# A helical minibinder against a tail assembly chaperone protein

## The target and its site

The target was a tail assembly chaperone protein, possibly shown here as a single domain. Proteins of this class help bacteriophages build their tails. The binder was a 67-residue minibinder. All structures and binding outcomes below came from computation; nothing was measured in the laboratory.

Target sequence: MRTATIDICGREHLLCFSARVVRSVTERYGGMEHIDEALTAEDPVKALDEAVWLLSAMMDGGARYAKVNGIETAPALTADELLDVLDIGDFAALREKIAETVTNGTTRHVEADPGKNAETTPAAP

Starting design: NKKEELMEQAREYRQEFRQEFKELIKQLRENPGDPDKRLEIHAKIILGFFSFGVDLLEIWEELRKLN

The site was mostly helical and largely greasy. Target residues V22, V25, M32, L54, F91, I98 and V102 offered hydrophobic surface, while E33, D36, E42 and E50 supplied negative charge and R95 positive charge. A loop around L39 to D43 bordered it. Two binder helices covered this surface: helix 1 included residues 7 to 25, and helix 2 included residues 37 to 61.

## The helix 2 core and the acidic patch facing helix 1

Step 1 made the replacements I46W/F49W in helix 2 of the starting design, which was the first current lead. Binder I46 lay among target residues F17, V22, V25, M32 and L54, and binder F49 rested against Y29, I35, A38, L39 and E50. I46W/F49W vs. the current lead, predicted binding: a large advantage to the current lead, which was kept. Neither tryptophan could be placed with confidence, so contacts could not explain the result; two bulkier side chains may simply have been too large for the space.

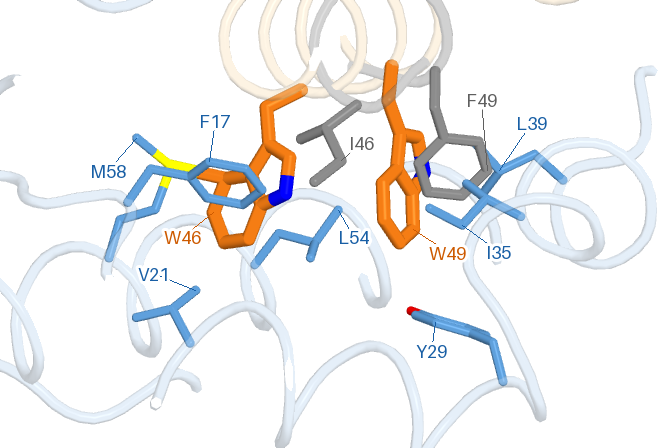
Close-up of I46W and F49W, with the old side chains in gray, the new ones in orange and target residues including F17, Y29, I35 and L54 in blue. Only one of the repeated predictions is pictured each time, with dashes for its possible hydrogen bonds; a bond that most other predictions lack is treated as absent in the text.

Step 2 made the replacements F21H/E58Q. In helix 1, binder F21 touched the target's M32, E33, I35 and D36; in helix 2, binder E58 formed a salt bridge with R95. In the F21H/E58Q variant, the binder's hold on the target was predicted to be stronger, and this variant became the current lead. H21 kept contact with E33, I35 and D36 and hydrogen-bonded to the backbone of M32, whereas Q58 made only slight contact with A92 and R95. A polar ring probably suited the acidic patch better than a greasy one, but the two replacements were not separated.

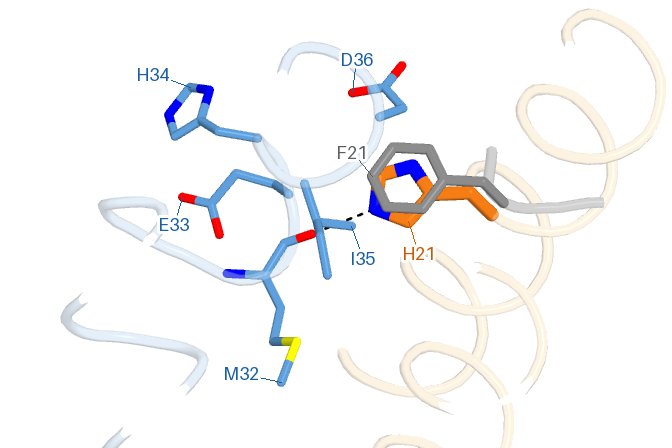
Close-up of F21H, with target residues M32, E33, I35 and D36 drawn.

Step 3 made the replacements H21E/L47F. Binder H21 had the contacts just described, and binder L47, in helix 2, sat against the target's I98 and A99. The H21E/L47F variant looked like neither a better nor a worse predicted binder than the current lead, which stayed in place. E21 still touched E33 and D36 but lost the hydrogen bond to M32, while F47 reached R95, I98, A99 and V102. Placing a negative charge beside D36 was probably unfavorable, and may have offset a gain from the larger side chain at 47.

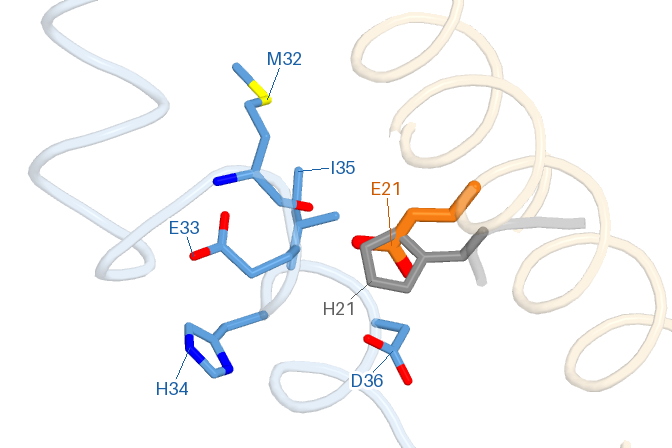
Close-up of H21E, with target residues M32, E33, I35 and D36 drawn.

## The loop border and the far turns of helix 2

Step 4 made the replacements R18S/L56Y. Binder R18, in helix 1, had formed a salt bridge with the target's D36, and binder L56, in helix 2, lay against L39 and A47. R18S/L56Y vs. the current lead, predicted binding: a large advantage to the current lead, which was retained. The new side chains had no reliable placement, so the contacts left the cause open. Losing the positive charge at 18 was one possible contributor.

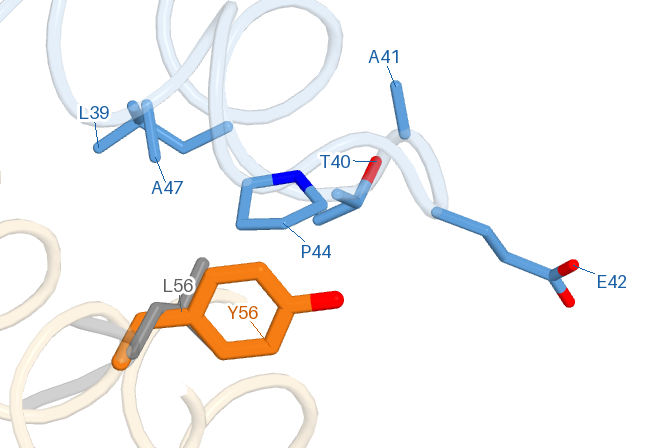
Close-up of L56Y, with target residues L39, P44 and A47 among those drawn.

Step 5 made the single replacement L47Y, at the binder position resting on the target's I98 and A99. In the L47Y variant, the binder's hold on the target was predicted to be unchanged, and the current lead was kept. Y47 held both contacts and added R95. The polar hydroxyl may have cancelled any benefit of the aromatic ring on this mostly greasy surface.

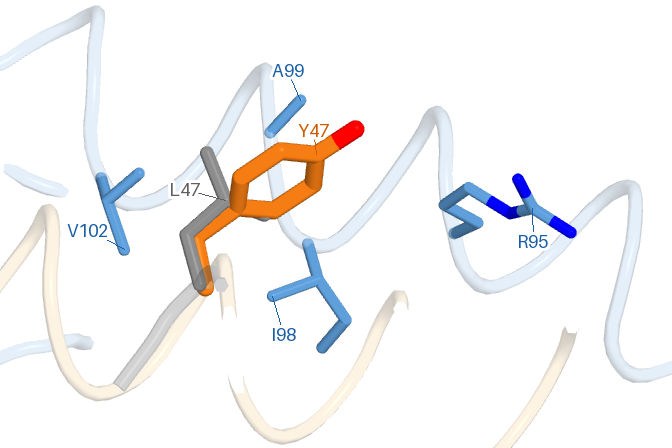
Close-up of L47Y, with target residues R95, I98, A99 and V102 drawn.

Step 6 made the replacements F52V/L57N in helix 2. Binder F52 lay against the target's L39, and binder L57 filled a space between A47, L48 and F91. The F52V/L57N variant looked like a far worse binder than the current lead in the prediction, so the lead did not change. V52 still met L39, but N57 kept only L48, and R14 of the binder lost its contacts with L39 and T40. A polar asparagine was probably a poor substitute for leucine in greasy surroundings, though the pair left each share unknown.

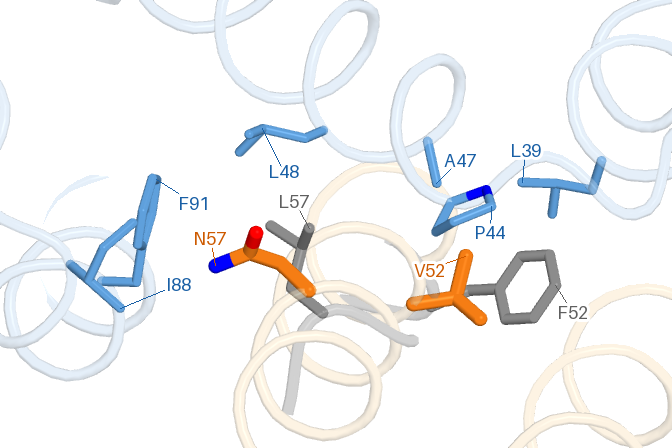
Close-up of F52V and L57N, with target residues L39, A47, L48 and F91 among those drawn.

Step 7 made the replacements L56N/Q58N. Binder L56 touched the target's L39 and A47, while binder Q58 had only light contact with A92 and R95. L56N/Q58N vs. the current lead, predicted binding: a large advantage to the current lead, which remained. N56 was left with faint contact to P44 and A47, and N58 with faint contact to I88. Loss of greasy surface at 56 was the likelier cause, but the pair did not prove it.

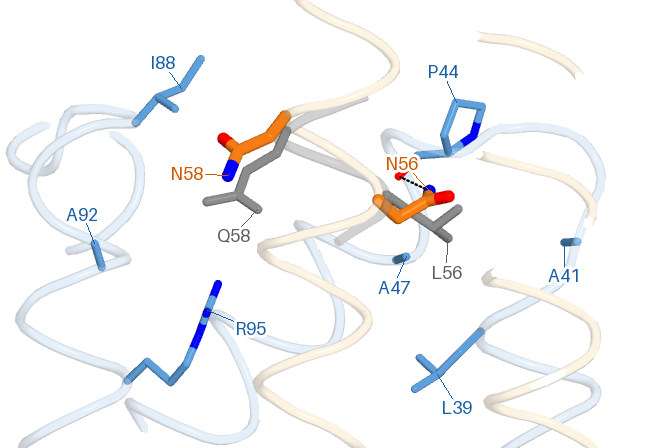
Close-up of L56N and Q58N, with target residues L39, A47, A92 and R95 among those drawn.

## The L54 to V102 surface and the edges around it

Step 8 made the replacements F50M/F52L. Binder F50 spanned the target's A51, L54, L94, R95 and I98; binder F52 met L39. In the F50M/F52L variant, the binder's hold on the target was predicted to be weaker, and the current lead stood. M50 kept A51, L54 and I98 but lost L94 and R95, while L52 still touched L39. Both replacements removed an aromatic ring, which may have reduced the surface covered.

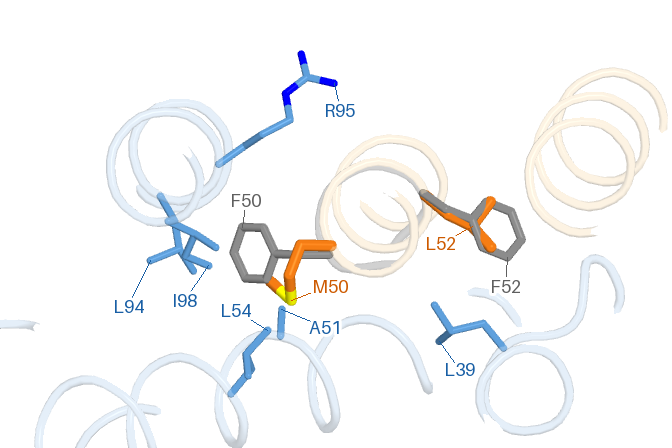
Close-up of F50M and F52L, with target residues L39, A51, L54, R95 and I98 among those drawn.

Step 9 made the replacement L47F on its own, where binder L47 rested on the target's I98 and A99. The L47F variant looked like a better binder than the current lead by prediction, and took its place. F47 touched R95, I98, A99 and V102. A larger, wholly nonpolar ring probably covered this surface better than leucine. Set beside step 3, the result also suggested that glutamate at 21 had carried a cost.

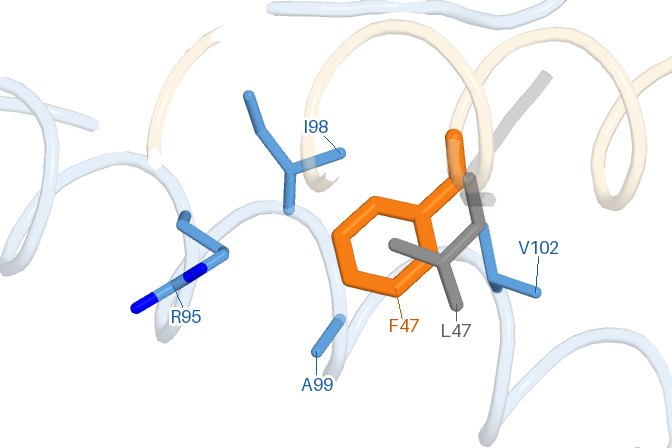
Close-up of L47F, with target residues R95, I98, A99 and V102 drawn.

Step 10 made the replacements E20I/L57F. Binder E20, in helix 1, had no lasting contact with the target, and binder L57 sat against A47, L48 and F91. E20I/L57F vs. the current lead, predicted binding: advantage to the current lead, which was kept. I20 also made no stable contact; F57 kept L48 and gained I88, but lost A47 and F91. Phenylalanine may have been too big for the space that leucine filled, although the pair did not isolate it.

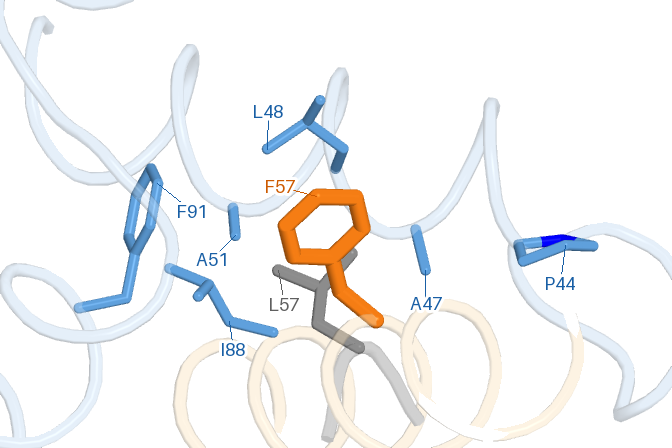
Close-up of L57F, with target residues A47, L48, I88 and F91 among those drawn.

Step 11 made the replacements F17L/L39M. Binder F17, in helix 1, lay against the target's D36, and binder L39, near the start of helix 2, grazed R2, F17, S18, A19 and V22 of the target. In the F17L/L39M variant, the binder's hold on the target was predicted to be much weaker, so the lead was unchanged. L17 lost its contact altogether, while M39 gained firmer ones with S18, A19 and V22. The smaller side chain at 17 was a plausible cause, but not an isolated one.

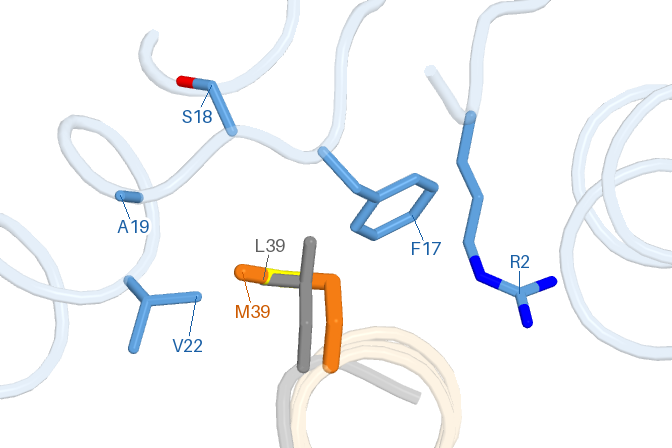
Close-up of L39M, with target residues F17, S18, A19 and V22 among those drawn.

Step 12 made the replacements K37L/F49Y. Binder K37 had no stable contact with the target; binder F49 lay among Y29, I35, A38, L39, E50 and L54. The K37L/F49Y variant looked like neither a better nor a worse predicted binder than the current lead, which was retained. L37 still met nothing, and Y49 kept every contact while adding a hydrogen bond to E50. That bond may have repaid the cost of placing a hydroxyl there.

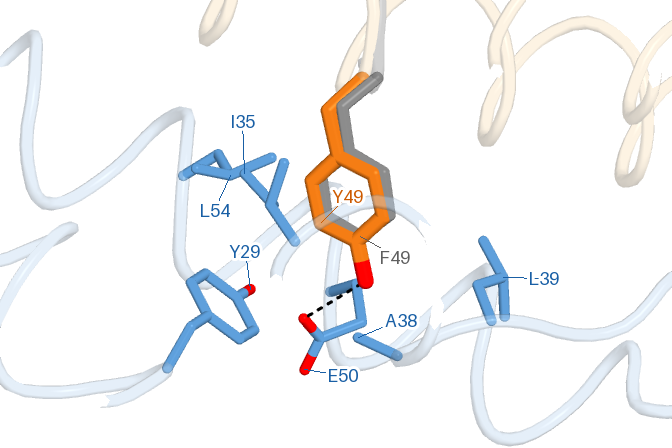
Close-up of F49Y, with target residues Y29, I35, E50 and L54 among those drawn.

## Return to the acidic patch and the helix 2 core

Step 13 made the replacements H21N/F50L. Binder H21 hydrogen-bonded to the backbone of the target's M32 and touched E33, I35 and D36, and binder F50 covered A51, L54, F91, R95 and I98. H21N/F50L vs. the current lead, predicted binding: a large advantage to the current lead, which stayed. N21 made only weak contact with M32, E33 and I35, and L50 lost F91 and R95. Both new side chains were smaller and lacked a ring, which probably left surface uncovered.

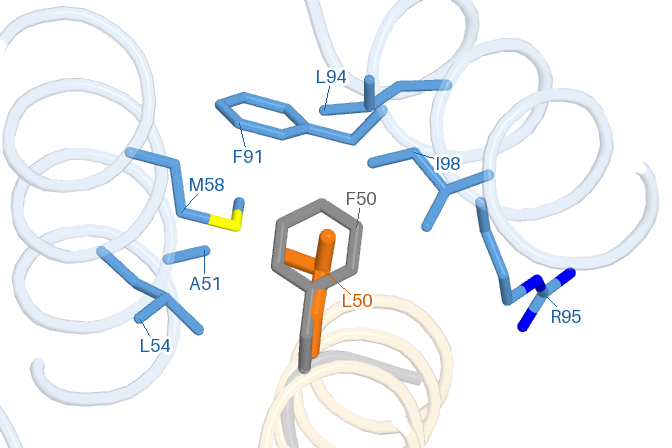
Close-up of F50L, with target residues A51, L54, F91, R95 and I98 among those drawn.

Step 14 made the replacements I46H/L57V in helix 2. Binder I46 lay among the target's F17, V22, V25 and M32, and binder L57 among A47, L48 and F91. In the I46H/L57V variant, the binder's hold on the target was predicted to be much weaker, and the current lead was kept. No trustworthy position was found for either new side chain, so the contacts gave no explanation. A polar histidine in a greasy pocket was a likely problem.

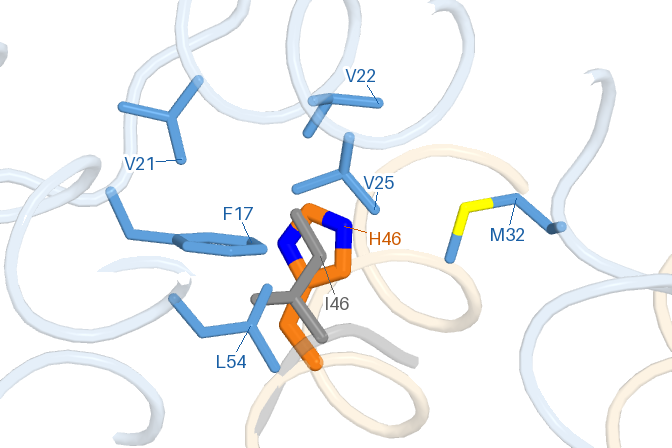
Close-up of I46H, with target residues F17, V22, V25 and M32 among those drawn.

Step 15 made the replacements F17L/F52E. Binder F17 touched the target's D36, and binder F52 touched L39. The F17L/F52E variant looked like a far worse binder than the current lead in the prediction, which left the lead in place. L17 again made no stable contact, while E52 still met L39. A charged side chain was probably a poor match for that leucine, but the loss at 17 could have mattered as much.

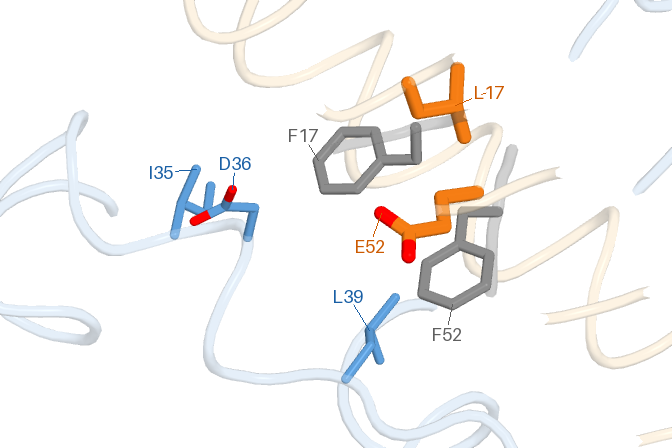
Close-up of F17L and F52E, with target residues I35, D36 and L39 drawn.

## The A47 surface and the two ends of helix 2

Step 16 made the replacements G53L/W60Y. Binder G53 only brushed the target's L39 and A47; binder W60 touched E42 and P44 and hydrogen-bonded to the backbone of A41. G53L/W60Y vs. the current lead, predicted binding: advantage to the variant, which became the new lead. L53 rested on A47, E50 and A51, and Y60 kept E42 and P44 and added A47, although the bond to A41 was lost. Filling the gap beside the two alanines with a greasy side chain probably helped, but the pair did not divide the credit.

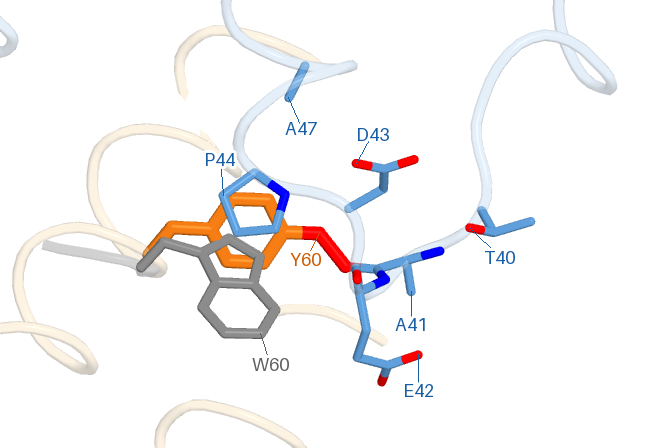
Close-up of W60Y, with target residues A41, E42, P44 and A47 among those drawn.

Step 17 made the replacement L57F alone. Binder L57 now touched the target's A47, L48, I88 and F91. In the L57F variant, the binder's hold on the target was predicted to be much weaker, so the current lead remained. F57 kept L48, I88 and F91 but lost A47, and binder residues 14, 50 and 60 each lost a contact as well. The extra bulk probably disturbed a space suited to leucine.

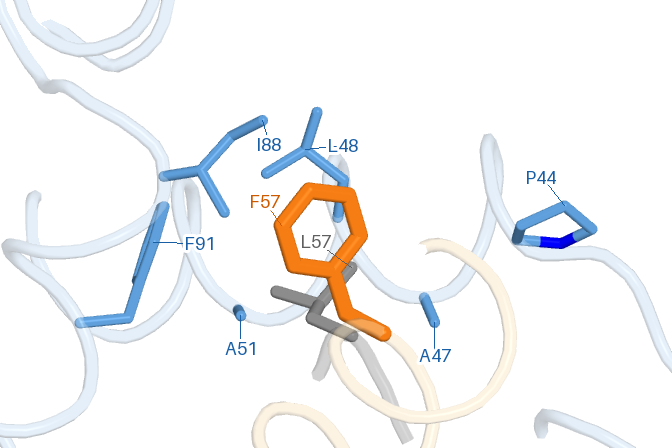
Close-up of L57F, with target residues A47, L48, I88 and F91 among those drawn.

Step 18 made the replacement L39M alone, where binder L39 lightly touched the target's F17, S18, A19 and V22. The L39M variant looked like neither a better nor a worse predicted binder than the current lead, which was kept. M39 met S18, A19 and V22 more firmly. The added contacts brought no predicted gain, and they did not explain why.

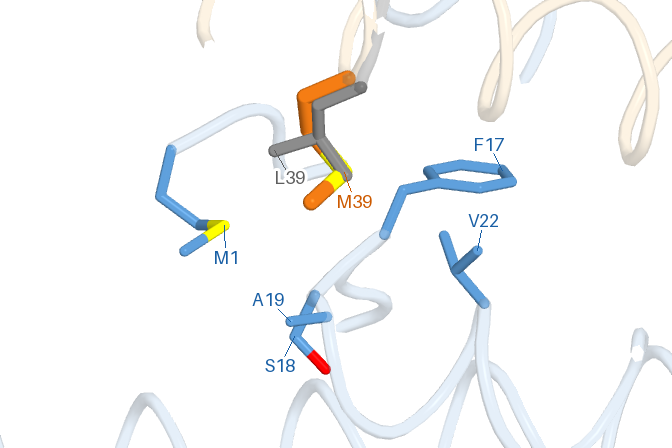
Close-up of L39M, with target residues F17, S18, A19 and V22 among those drawn.

## The final complex

The overall best was the lead set in step 16, which differed from the starting design by F21H/L47F/G53L/E58Q/W60Y. It was predicted to bind far better than the start.

Final design: NKKEELMEQAREYRQEFRQEHKELIKQLRENPGDPDKRLEIHAKIIFGFFSFLVDLLQIYEELRKLN

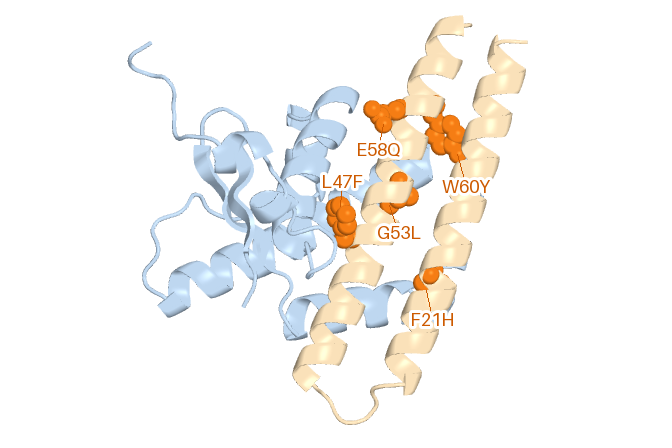
The whole final complex, with the target in pale blue, the binder in pale orange and the side chains that differ from the start as orange spheres.

## What this target wants from a binder

The predictions favored a greasy helix 2 of well-fitted side chains. Position 47 gave the clearest gain: phenylalanine on the target's R95, I98, A99 and V102 outranked leucine, while tyrosine only matched it. Position 57 gave the clearest warning, since phenylalanine alone was costly there; leucine appeared to fit, and the asparagine and valine variants also fell behind, though each had a partner.

Other lessons are less certain because the replacements came in pairs. Isoleucine at 46 and phenylalanine at 50 and 52 are best kept, as every variant that changed them ranked lower. At 49, tyrosine seemed tolerable, whereas tryptophan appeared only in a failed pair. Leucine at 56 also looks worth keeping. Leucine at 53 and tyrosine at 60 are favored together against A47 and its neighbors.

Facing E33 and D36 from helix 1, histidine at 21 is the favored choice, and a negative charge there is best avoided. Phenylalanine at 17 also seems worth keeping: both variants with leucine there ranked far lower, while L39M, the partner in one of them, was neutral when tested alone in a later lead. In the final model, S51 and D55 of the binder engaged the target's R95, but neither was varied, so their importance remains open.